A phenylalanine on a loop just past the first strand is the landmark of this site on the molybdopterin synthase sulfur carrier subunit from Panagrolaimidae. Beside it lie aliphatic strand residues, a scattering of charges and a tail ending in two glycines. The binder is a helical miniprotein of 93 residues. All structures and binding outcomes described here come from computation, not measurement.

Target: MTFEVHILLFGSARELAGNDRIKINVKPQTTTAEIVHEISEKYPILKEIAPHCVLAVGERYRHHHERLFLESSTEIALIPPISGG

Starting design: RPRTPAEDRRFERRARVQMAVLEVVKDRFEQLRAADPNNPELARRADEEIAEIDRELEDAKHEARDHEELSRRLRRIIDKHQGALEEIYRENQ

Computed backbone of the complex, before any changes:
Amino acid sequence: MTFEVHILLFGSARELAGNDRIKINVKPQTTTAEIVHEISEKYPILKEIAPHCVLAVGERYRHHHERLFLESSTEIALIPPISGG
Amino acid sequence: RPRTPAEDRRFERRARVQMAVLEVVKDRFEQLRAADPNNPELARRADEEIAEIDRELEDAKHEARDHEELSRRLRRIIDKHQGALEEIYRENQ
Repeated sequence: MTFEVHILLFGSARELAGNDRIKINVKPQTTTAEIVHEISEKYPILKEIAPHCVLAVGERYRHHHERLFLESSTEIALIPPISGG
Repeated sequence: RPRTPAEDRRFERRARVQMAVLEVVKDRFEQLRAADPNNPELARRADEEIAEIDRELEDAKHEARDHEELSRRLRRIIDKHQGALEEIYRENQ
């Protein structure tokens, strides 16, 4: 089963997407890597930056490969890396 | 504007995520300072940005009338300081 969540966008991610938010479908039990994959598949413009972004899920920011338990009310943010590099 | 308790709770959850985003932004300023310890001007700028984030966050928490306004204020704070991070990176290429 999947449900829709909104992902808040900031910085270069917001600029690339042209929107403050995007929507993806997720499973209740998932990982940060799976979320990044779903973003990349649904929004190809974000594909190059999404694996390098930090996710904030609920009240915590997350790094790669963390296991997550999501509900439809869960808020998520995609924080792009610092430009340059 | 959101008036129901459910809508306000959604904005509250959004504000909590946005506060986590601000923690990431502050960590990035700390990382800039730590990565270039021989650059006192960068260190001063990073410290000023962190202090301003903390001040702006406290002001937003005390001044916002509801969670929707809090969320709007938090987005502006995030955008401002993410912009500052990007400027610093461009200046130090």

At the outset, binder helix 1 lays Val17, Val21 and Val24 across the target's sheet and neighboring loops, while its Arg14 and Arg16 pair with target Glu75 and Glu59. Helix 3 rests Ile78 on the landmark, target Phe10, and Leu85 and Tyr89 on the tail. Each candidate makes substitutions in the current lead, initially this design, and is compared with it.

The first candidate, Arg28→Val/Tyr89→Leu, underperforms badly in silico. In the lead, binder Arg28 hydrogen-bonds to the backbone of target Pro80 and lies against Ile82, while binder Tyr89 covers target Ile82, Ser83 and Gly84. The candidate cannot be placed reliably, so its contacts are unknown. Shortening both side chains may loosen the hold on the tail.

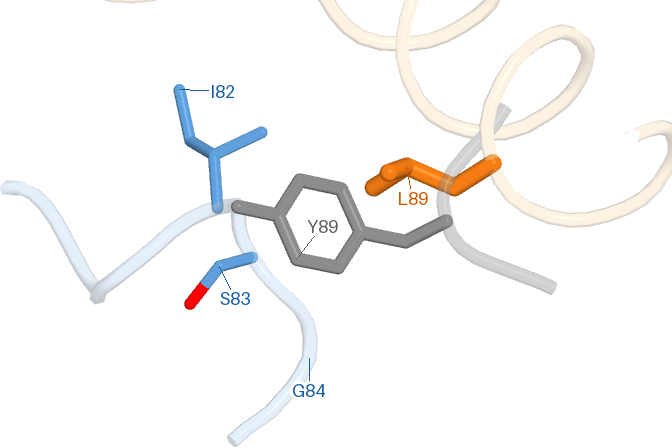
Tyr89→Leu beside target Ile82, Ser83 and Gly84, with the old side chain gray, the new one orange and the target's residues blue. Throughout, dashed lines are the polar contacts of just the one model drawn; only those that persist from model to model count as bonds in the text.

Gln18→Leu is predicted to strengthen binding and becomes the current lead. The glutamine on helix 1 only grazes target Leu8 and Phe10, whereas leucine settles against both. A hydrocarbon side chain probably suits this oily patch better than an amide, which needs polar partners. Binder Arg75 also gains contact with target Phe10.

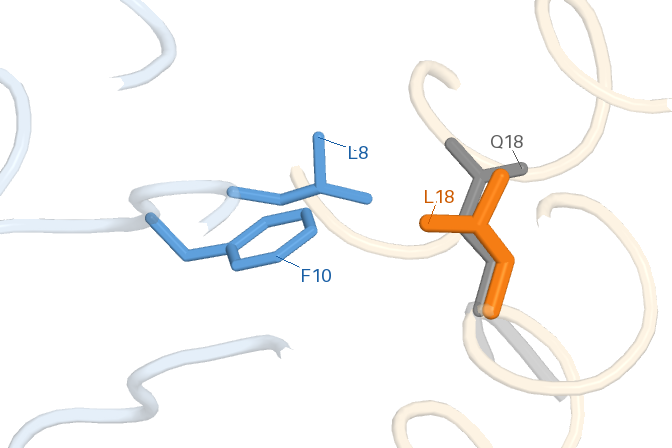
Gln18→Leu with target Leu8 and Phe10.

Val17→Leu/Glu86→Asn outperforms the lead in silico, and both substitutions are kept. Binder Leu17 retains target Ala56, Glu75 and Ile76 and trades Gly58 for Leu8, Val57 and Ala77, although binder Leu18 slips off Leu8. On helix 3, Asn86 hydrogen-bonds to the backbone of target Ser83, where the glutamate hardly met the target. Fuller packing, the new bond or both could be responsible.

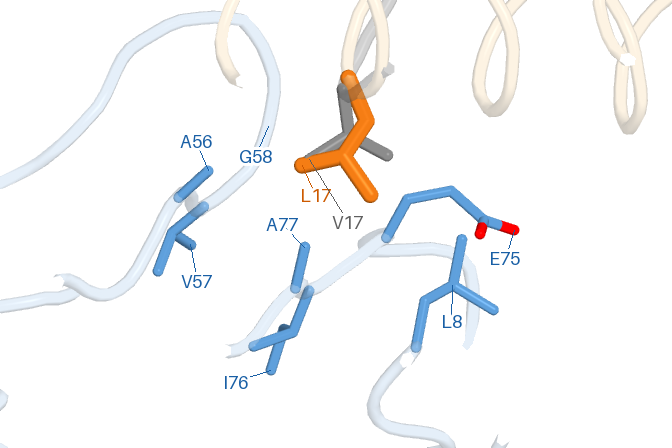
Val17→Leu among target Leu8, Ala56, Val57, Gly58, Glu75, Ile76 and Ala77.

Leu17→Phe/Val21→Leu is predicted to weaken binding sharply. Binder Phe17 touches much the same target residues as leucine, and binder Leu21 adds target Tyr61 to Phe10 and Ile79. However, binder Arg16, Leu18 and Ala20 all lose packing, which suggests that the extra bulk unseats helix 1.

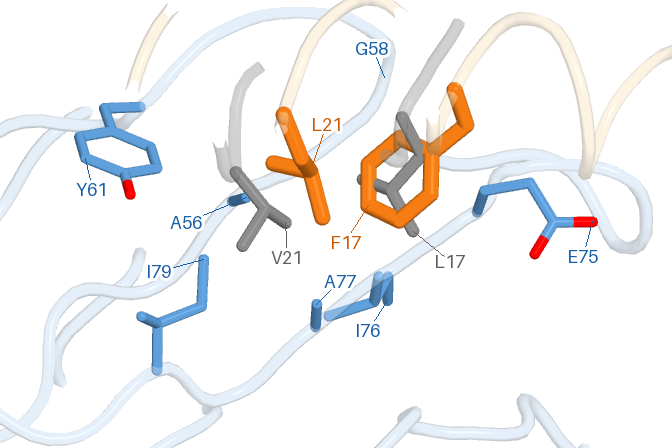
Leu17→Phe/Val21→Leu near target Ala56, Gly58, Tyr61, Glu75, Ile76, Ala77 and Ile79.

With Leu17→Tyr/Leu85→Tyr/Asn86→Ser, the design underperforms severely in silico. No dependable model of the complex emerges. The substitutions replace the binder leucines that sit on the target's sheet and on its Ile82, along with the asparagine bonded to target Ser83. Crowding by the rings is plausible but unproven.

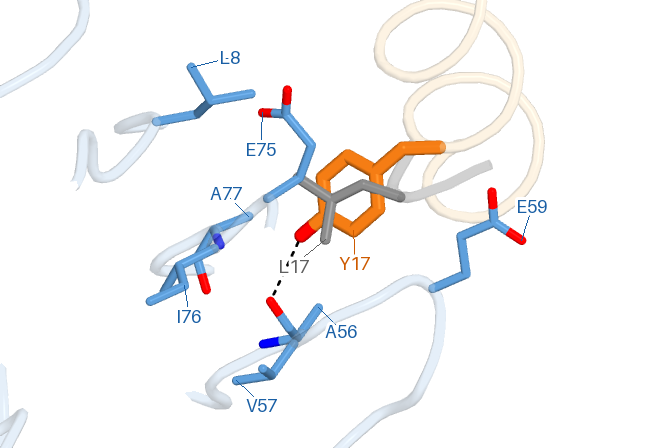
Leu17→Tyr with target Leu8, Ala56, Val57, Glu59, Glu75, Ile76 and Ala77.

Gln82→Tyr/Asn86→Gln is predicted to weaken binding. Binder Tyr82 improves on the glutamine's glancing contacts, meeting target Gly11 and Pro80 and hydrogen-bonding to the backbone of Pro80 and Pro81. Yet the longer amide at binder position 86 loses target Ser83, and binder Tyr89 leaves Gly84. The ring may gain its place at the expense of the tail's fit.

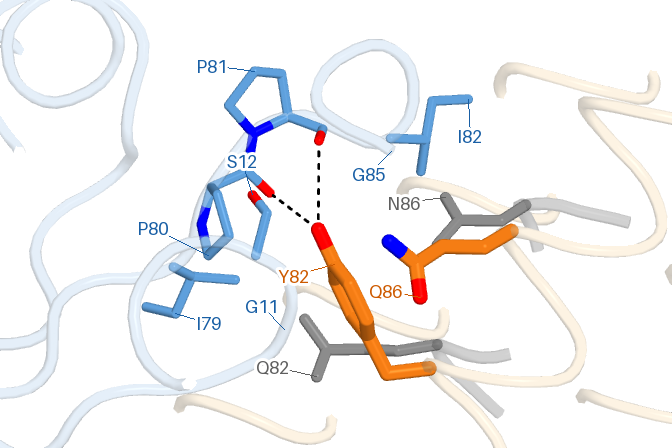
Gln82→Tyr/Asn86→Gln near target Gly11, Ser12, Ile79, Pro80, Pro81, Ile82 and Gly85.

Arg14→Gln/Leu32→Lys/Gln82→Tyr underperforms in silico. Binder Tyr82 again bonds to the target's Pro80 backbone. On helix 1, Gln14 keeps target Leu8 but forfeits the salt bridge to Glu75, and Lys32 gives up the leucine's contact with target Ile82. Tyr82 has now appeared in two setbacks, though never alone.

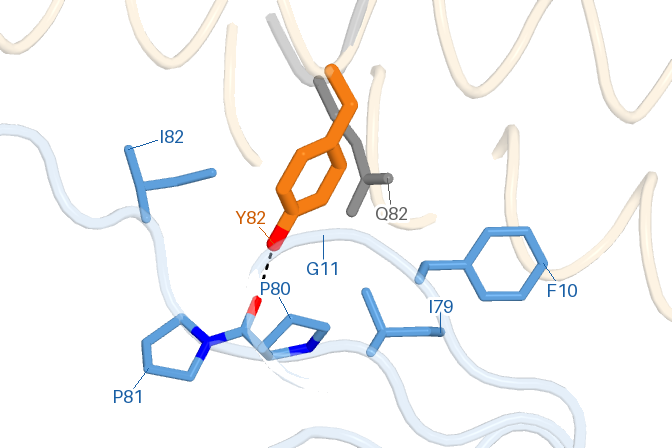
Gln82→Tyr with target Phe10, Gly11, Ile79, Pro80, Pro81 and Ile82.

For Ile78→Met/Tyr89→Val, the prediction is weaker binding. Methionine stays on target Phe10, as isoleucine did. Valine keeps target Ile82 and Gly84 but misses Ser83, and binder Leu32 loses Ile82. A small branched side chain may cover the extended tail less well than a ring.

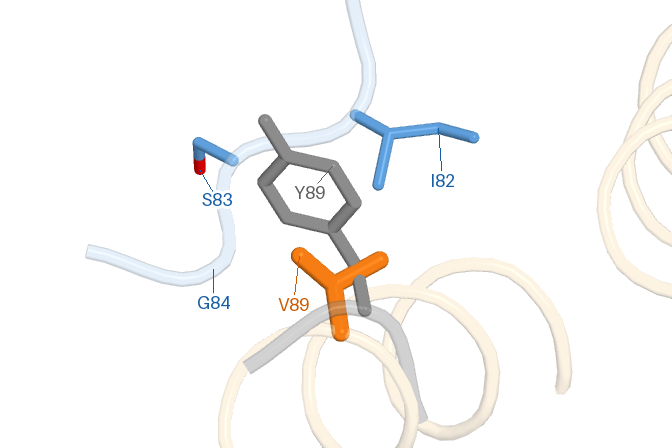
Tyr89→Val beside target Ile82, Ser83 and Gly84.

Arg10→Gln/Arg16→Lys/Leu85→Val is predicted to strengthen binding, and this candidate takes over as the current lead. Binder Arg10 only brushed target Glu75, but Gln10 hydrogen-bonds to it and to the backbone of Ser73. Binder Lys16 preserves the salt bridge to target Glu59, and Val85 stays on target Ile82. The amide makes the most visible difference, although its share of the gain is not isolated.

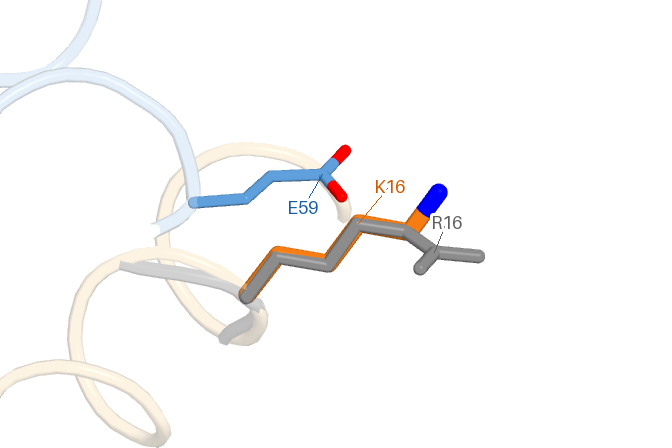
Arg16→Lys with target Glu59.

Val24→Ser/Ile78→Leu/Gln82→Glu underperforms by a wide margin in silico. Binder Ser24 keeps target Tyr61 but loses the valine's contact with Val54. On helix 3, Leu78 still meets target Phe10, and Glu82, like the glutamine, only skims Phe10, Gly11 and Pro80. These modest changes hardly explain so large a drop, though a hydroxyl and a charge beside nonpolar surface may be costly to strip of water.

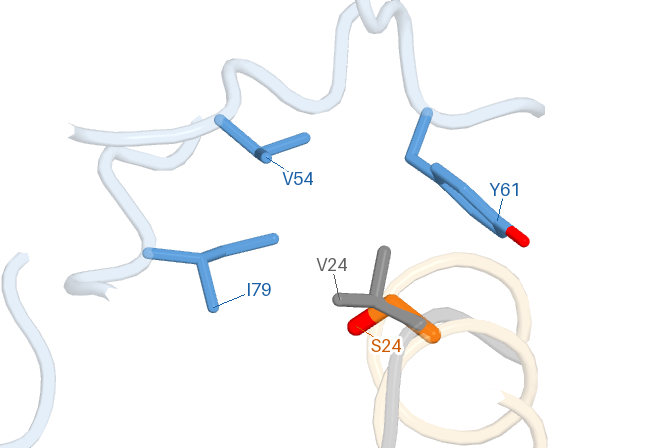
Val24→Ser near target Val54, Tyr61 and Ile79.

Ser71→Ala leaves predicted binding essentially unchanged and is not adopted. Neither side chain at this helix 3 position makes lasting contact with the target.

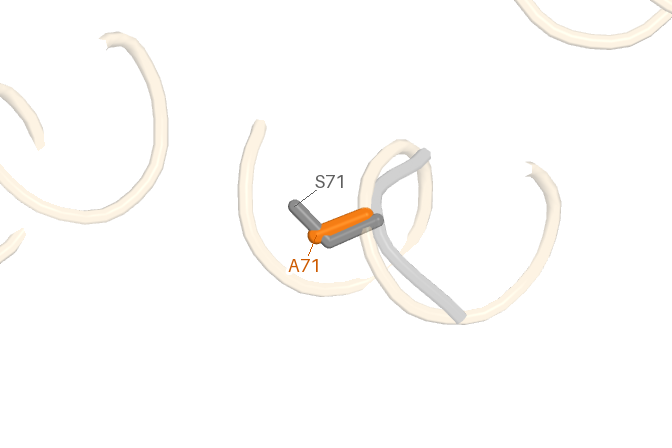
Ser71→Ala, with no target residue near enough to draw.

Arg14→Gln, now alone, performs on a par with the lead in silico and is set aside. Binder Gln14 still lies against target Leu8 and Glu75. It loses the salt bridge to Glu75 but also ends the close approach of a positive charge to target Arg21, and the two effects may cancel.

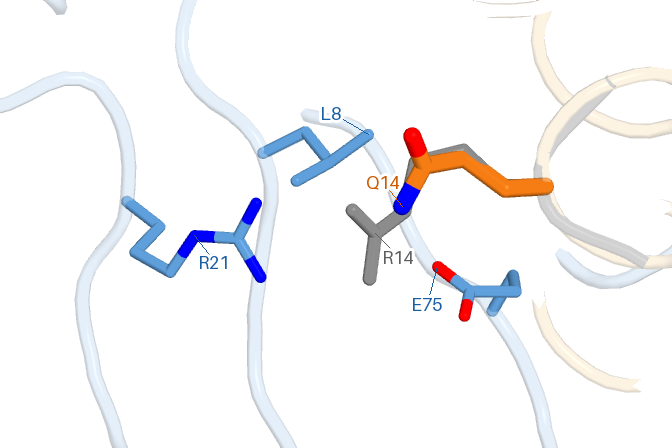
Arg14→Gln with target Leu8, Arg21 and Glu75.

Lys16→Gln/Ala20→Gly is predicted to weaken binding. Binder Gln16 touches target Glu59 without the lysine's charge pairing, and Gly20 lacks the methyl that rested on target Arg60. Glycine also tends to destabilize helices. Binder Arg13 loses packing on target Ser73 and Asp27 its bond to target Tyr61, hinting that helix 1 shifts.

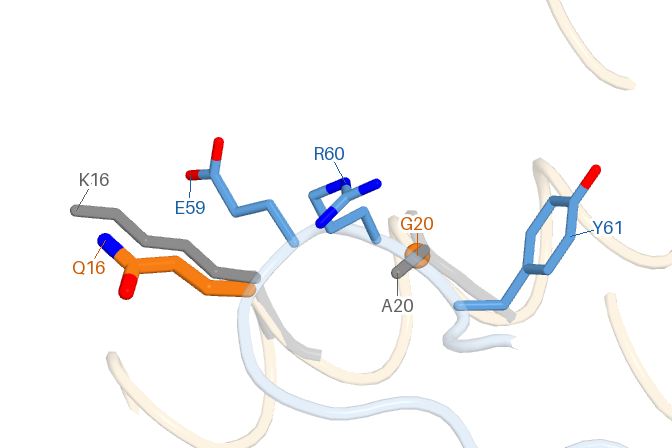
Lys16→Gln/Ala20→Gly beside target Glu59, Arg60 and Tyr61.

Arg14→Tyr/Arg75→Tyr underperforms heavily in silico. Binder Tyr14 keeps target Leu8 but abandons Glu75. On helix 3, Tyr75 stays on target Phe10 and hydrogen-bonds to target Arg14, yet loses the arginine's bond to the Leu9 backbone and its contact with Asp20. Binder Gln10 and Leu17 shed contacts too. Stiff rings seem poor stand-ins for flexible polar chains at one or both positions.

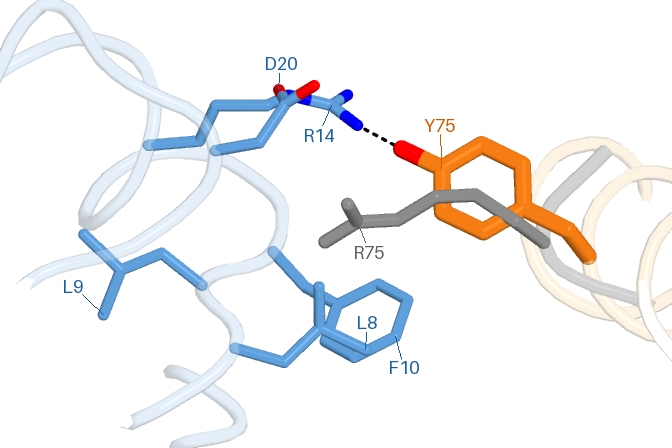
Arg75→Tyr among target Leu8, Leu9, Phe10, Arg14 and Asp20.

Tyr89→Phe/Arg90→Ile makes no appreciable difference to predicted binding, so the lead stands. Binder Phe89 still covers target Ile82 and Ser83, but both positions lose target Gly84, including the backbone hydrogen bond from binder Arg90. That bond and the tyrosine hydroxyl appear dispensable.

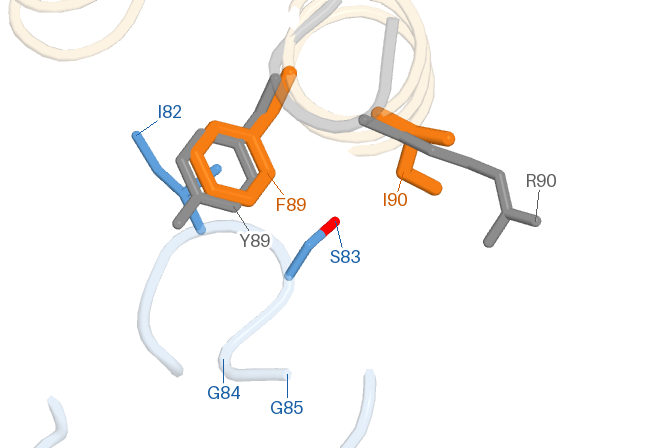
Tyr89→Phe/Arg90→Ile along target Ile82, Ser83, Gly84 and Gly85.

Arg14→Ser/Asp79→Glu is predicted to weaken binding. Binder Ser14 hydrogen-bonds to target Glu75 in place of the salt bridge but no longer reaches Leu8, and binder Gln10 loses its bond to target Ser73. Binder Glu79 pairs with target Arg14 just as aspartate did. Since glutamine is tolerated at binder position 14, serine may be too short, though Glu79 could contribute.

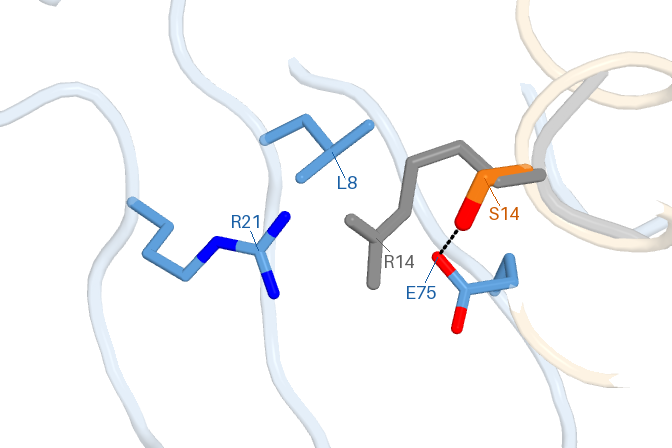
Arg14→Ser with target Leu8, Arg21 and Glu75.

Asp27→Trp/Asn86→Gly roughly matches the lead in silico and is not retained. Binder Trp27 drops the hydrogen bond to target Tyr61 and finds no stable partner, while Gly86 drops the bond to target Ser83. Neither bond seems essential, which indirectly points to Leu17 as the source of the earlier gain it shared with Asn86.

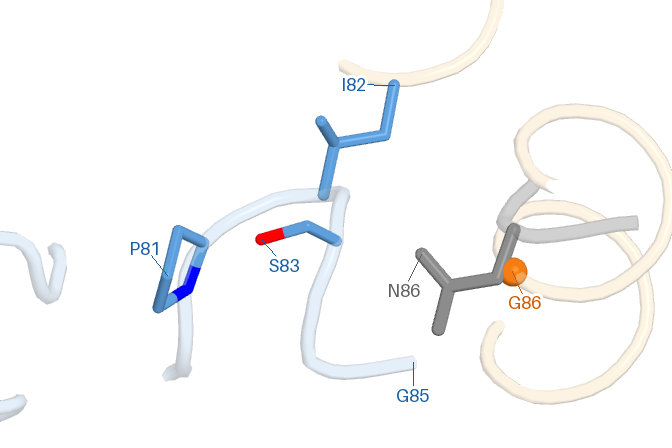
Asn86→Gly near target Pro81, Ile82, Ser83 and Gly85.

The best design is therefore the lead carrying Arg10→Gln/Arg16→Lys/Val17→Leu/Gln18→Leu/Leu85→Val/Glu86→Asn. It far outperforms the start in silico, and its interface is modelled with confidence.

Final design: RPRTPAEDRQFERRAKLLMAVLEVVKDRFEQLRAADPNNPELARRADEEIAEIDRELEDAKHEARDHEELSRRLRRIIDKHQGAVNEIYRENQ

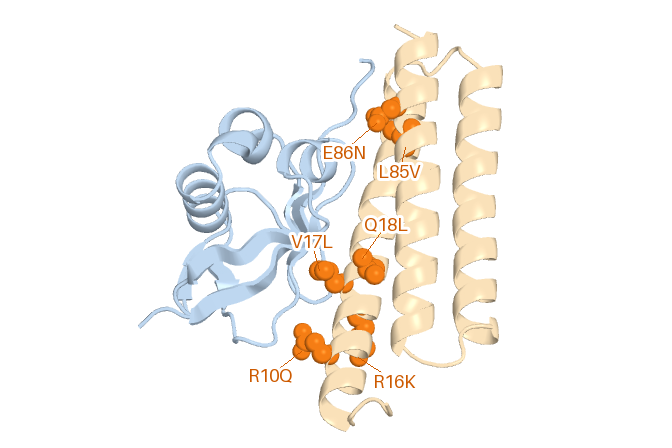
The final complex, with the target pale blue, the binder pale orange and side chains that differ from the start as orange spheres.

Against this target, the predictions favor a center of well-fitted aliphatic side chains: binder Leu17 on the sheet around target Leu8, Ala56 and Ala77, binder Leu18, Val21 and Ile78 around target Phe10, and binder Val24 against target Val54 and Tyr61. Only Leu18 shows its benefit in isolation, so most other preferences are inferred from combined substitutions.

At the rim, they favor binder Gln10 for target Ser73 and Glu75, arginine or glutamine at binder position 14, a positive charge at 16 for target Glu59, and an acid at 79 for target Arg14. Binder Arg28 and Arg75, which bond to the target's backbone, seem worth keeping. The tail around target Ile82 suits an aliphatic residue at binder position 85 and an aromatic ring at 89, while positions 27, 71, 86 and 90 appear forgiving.

Within the binder, the predictions argue against rings at 14, 17, 75 or 82, glycine at 20, serine at 14 or 24, and a smaller aliphatic side chain at 89. Here, a new contact is a poor bargain when it displaces the packing around it.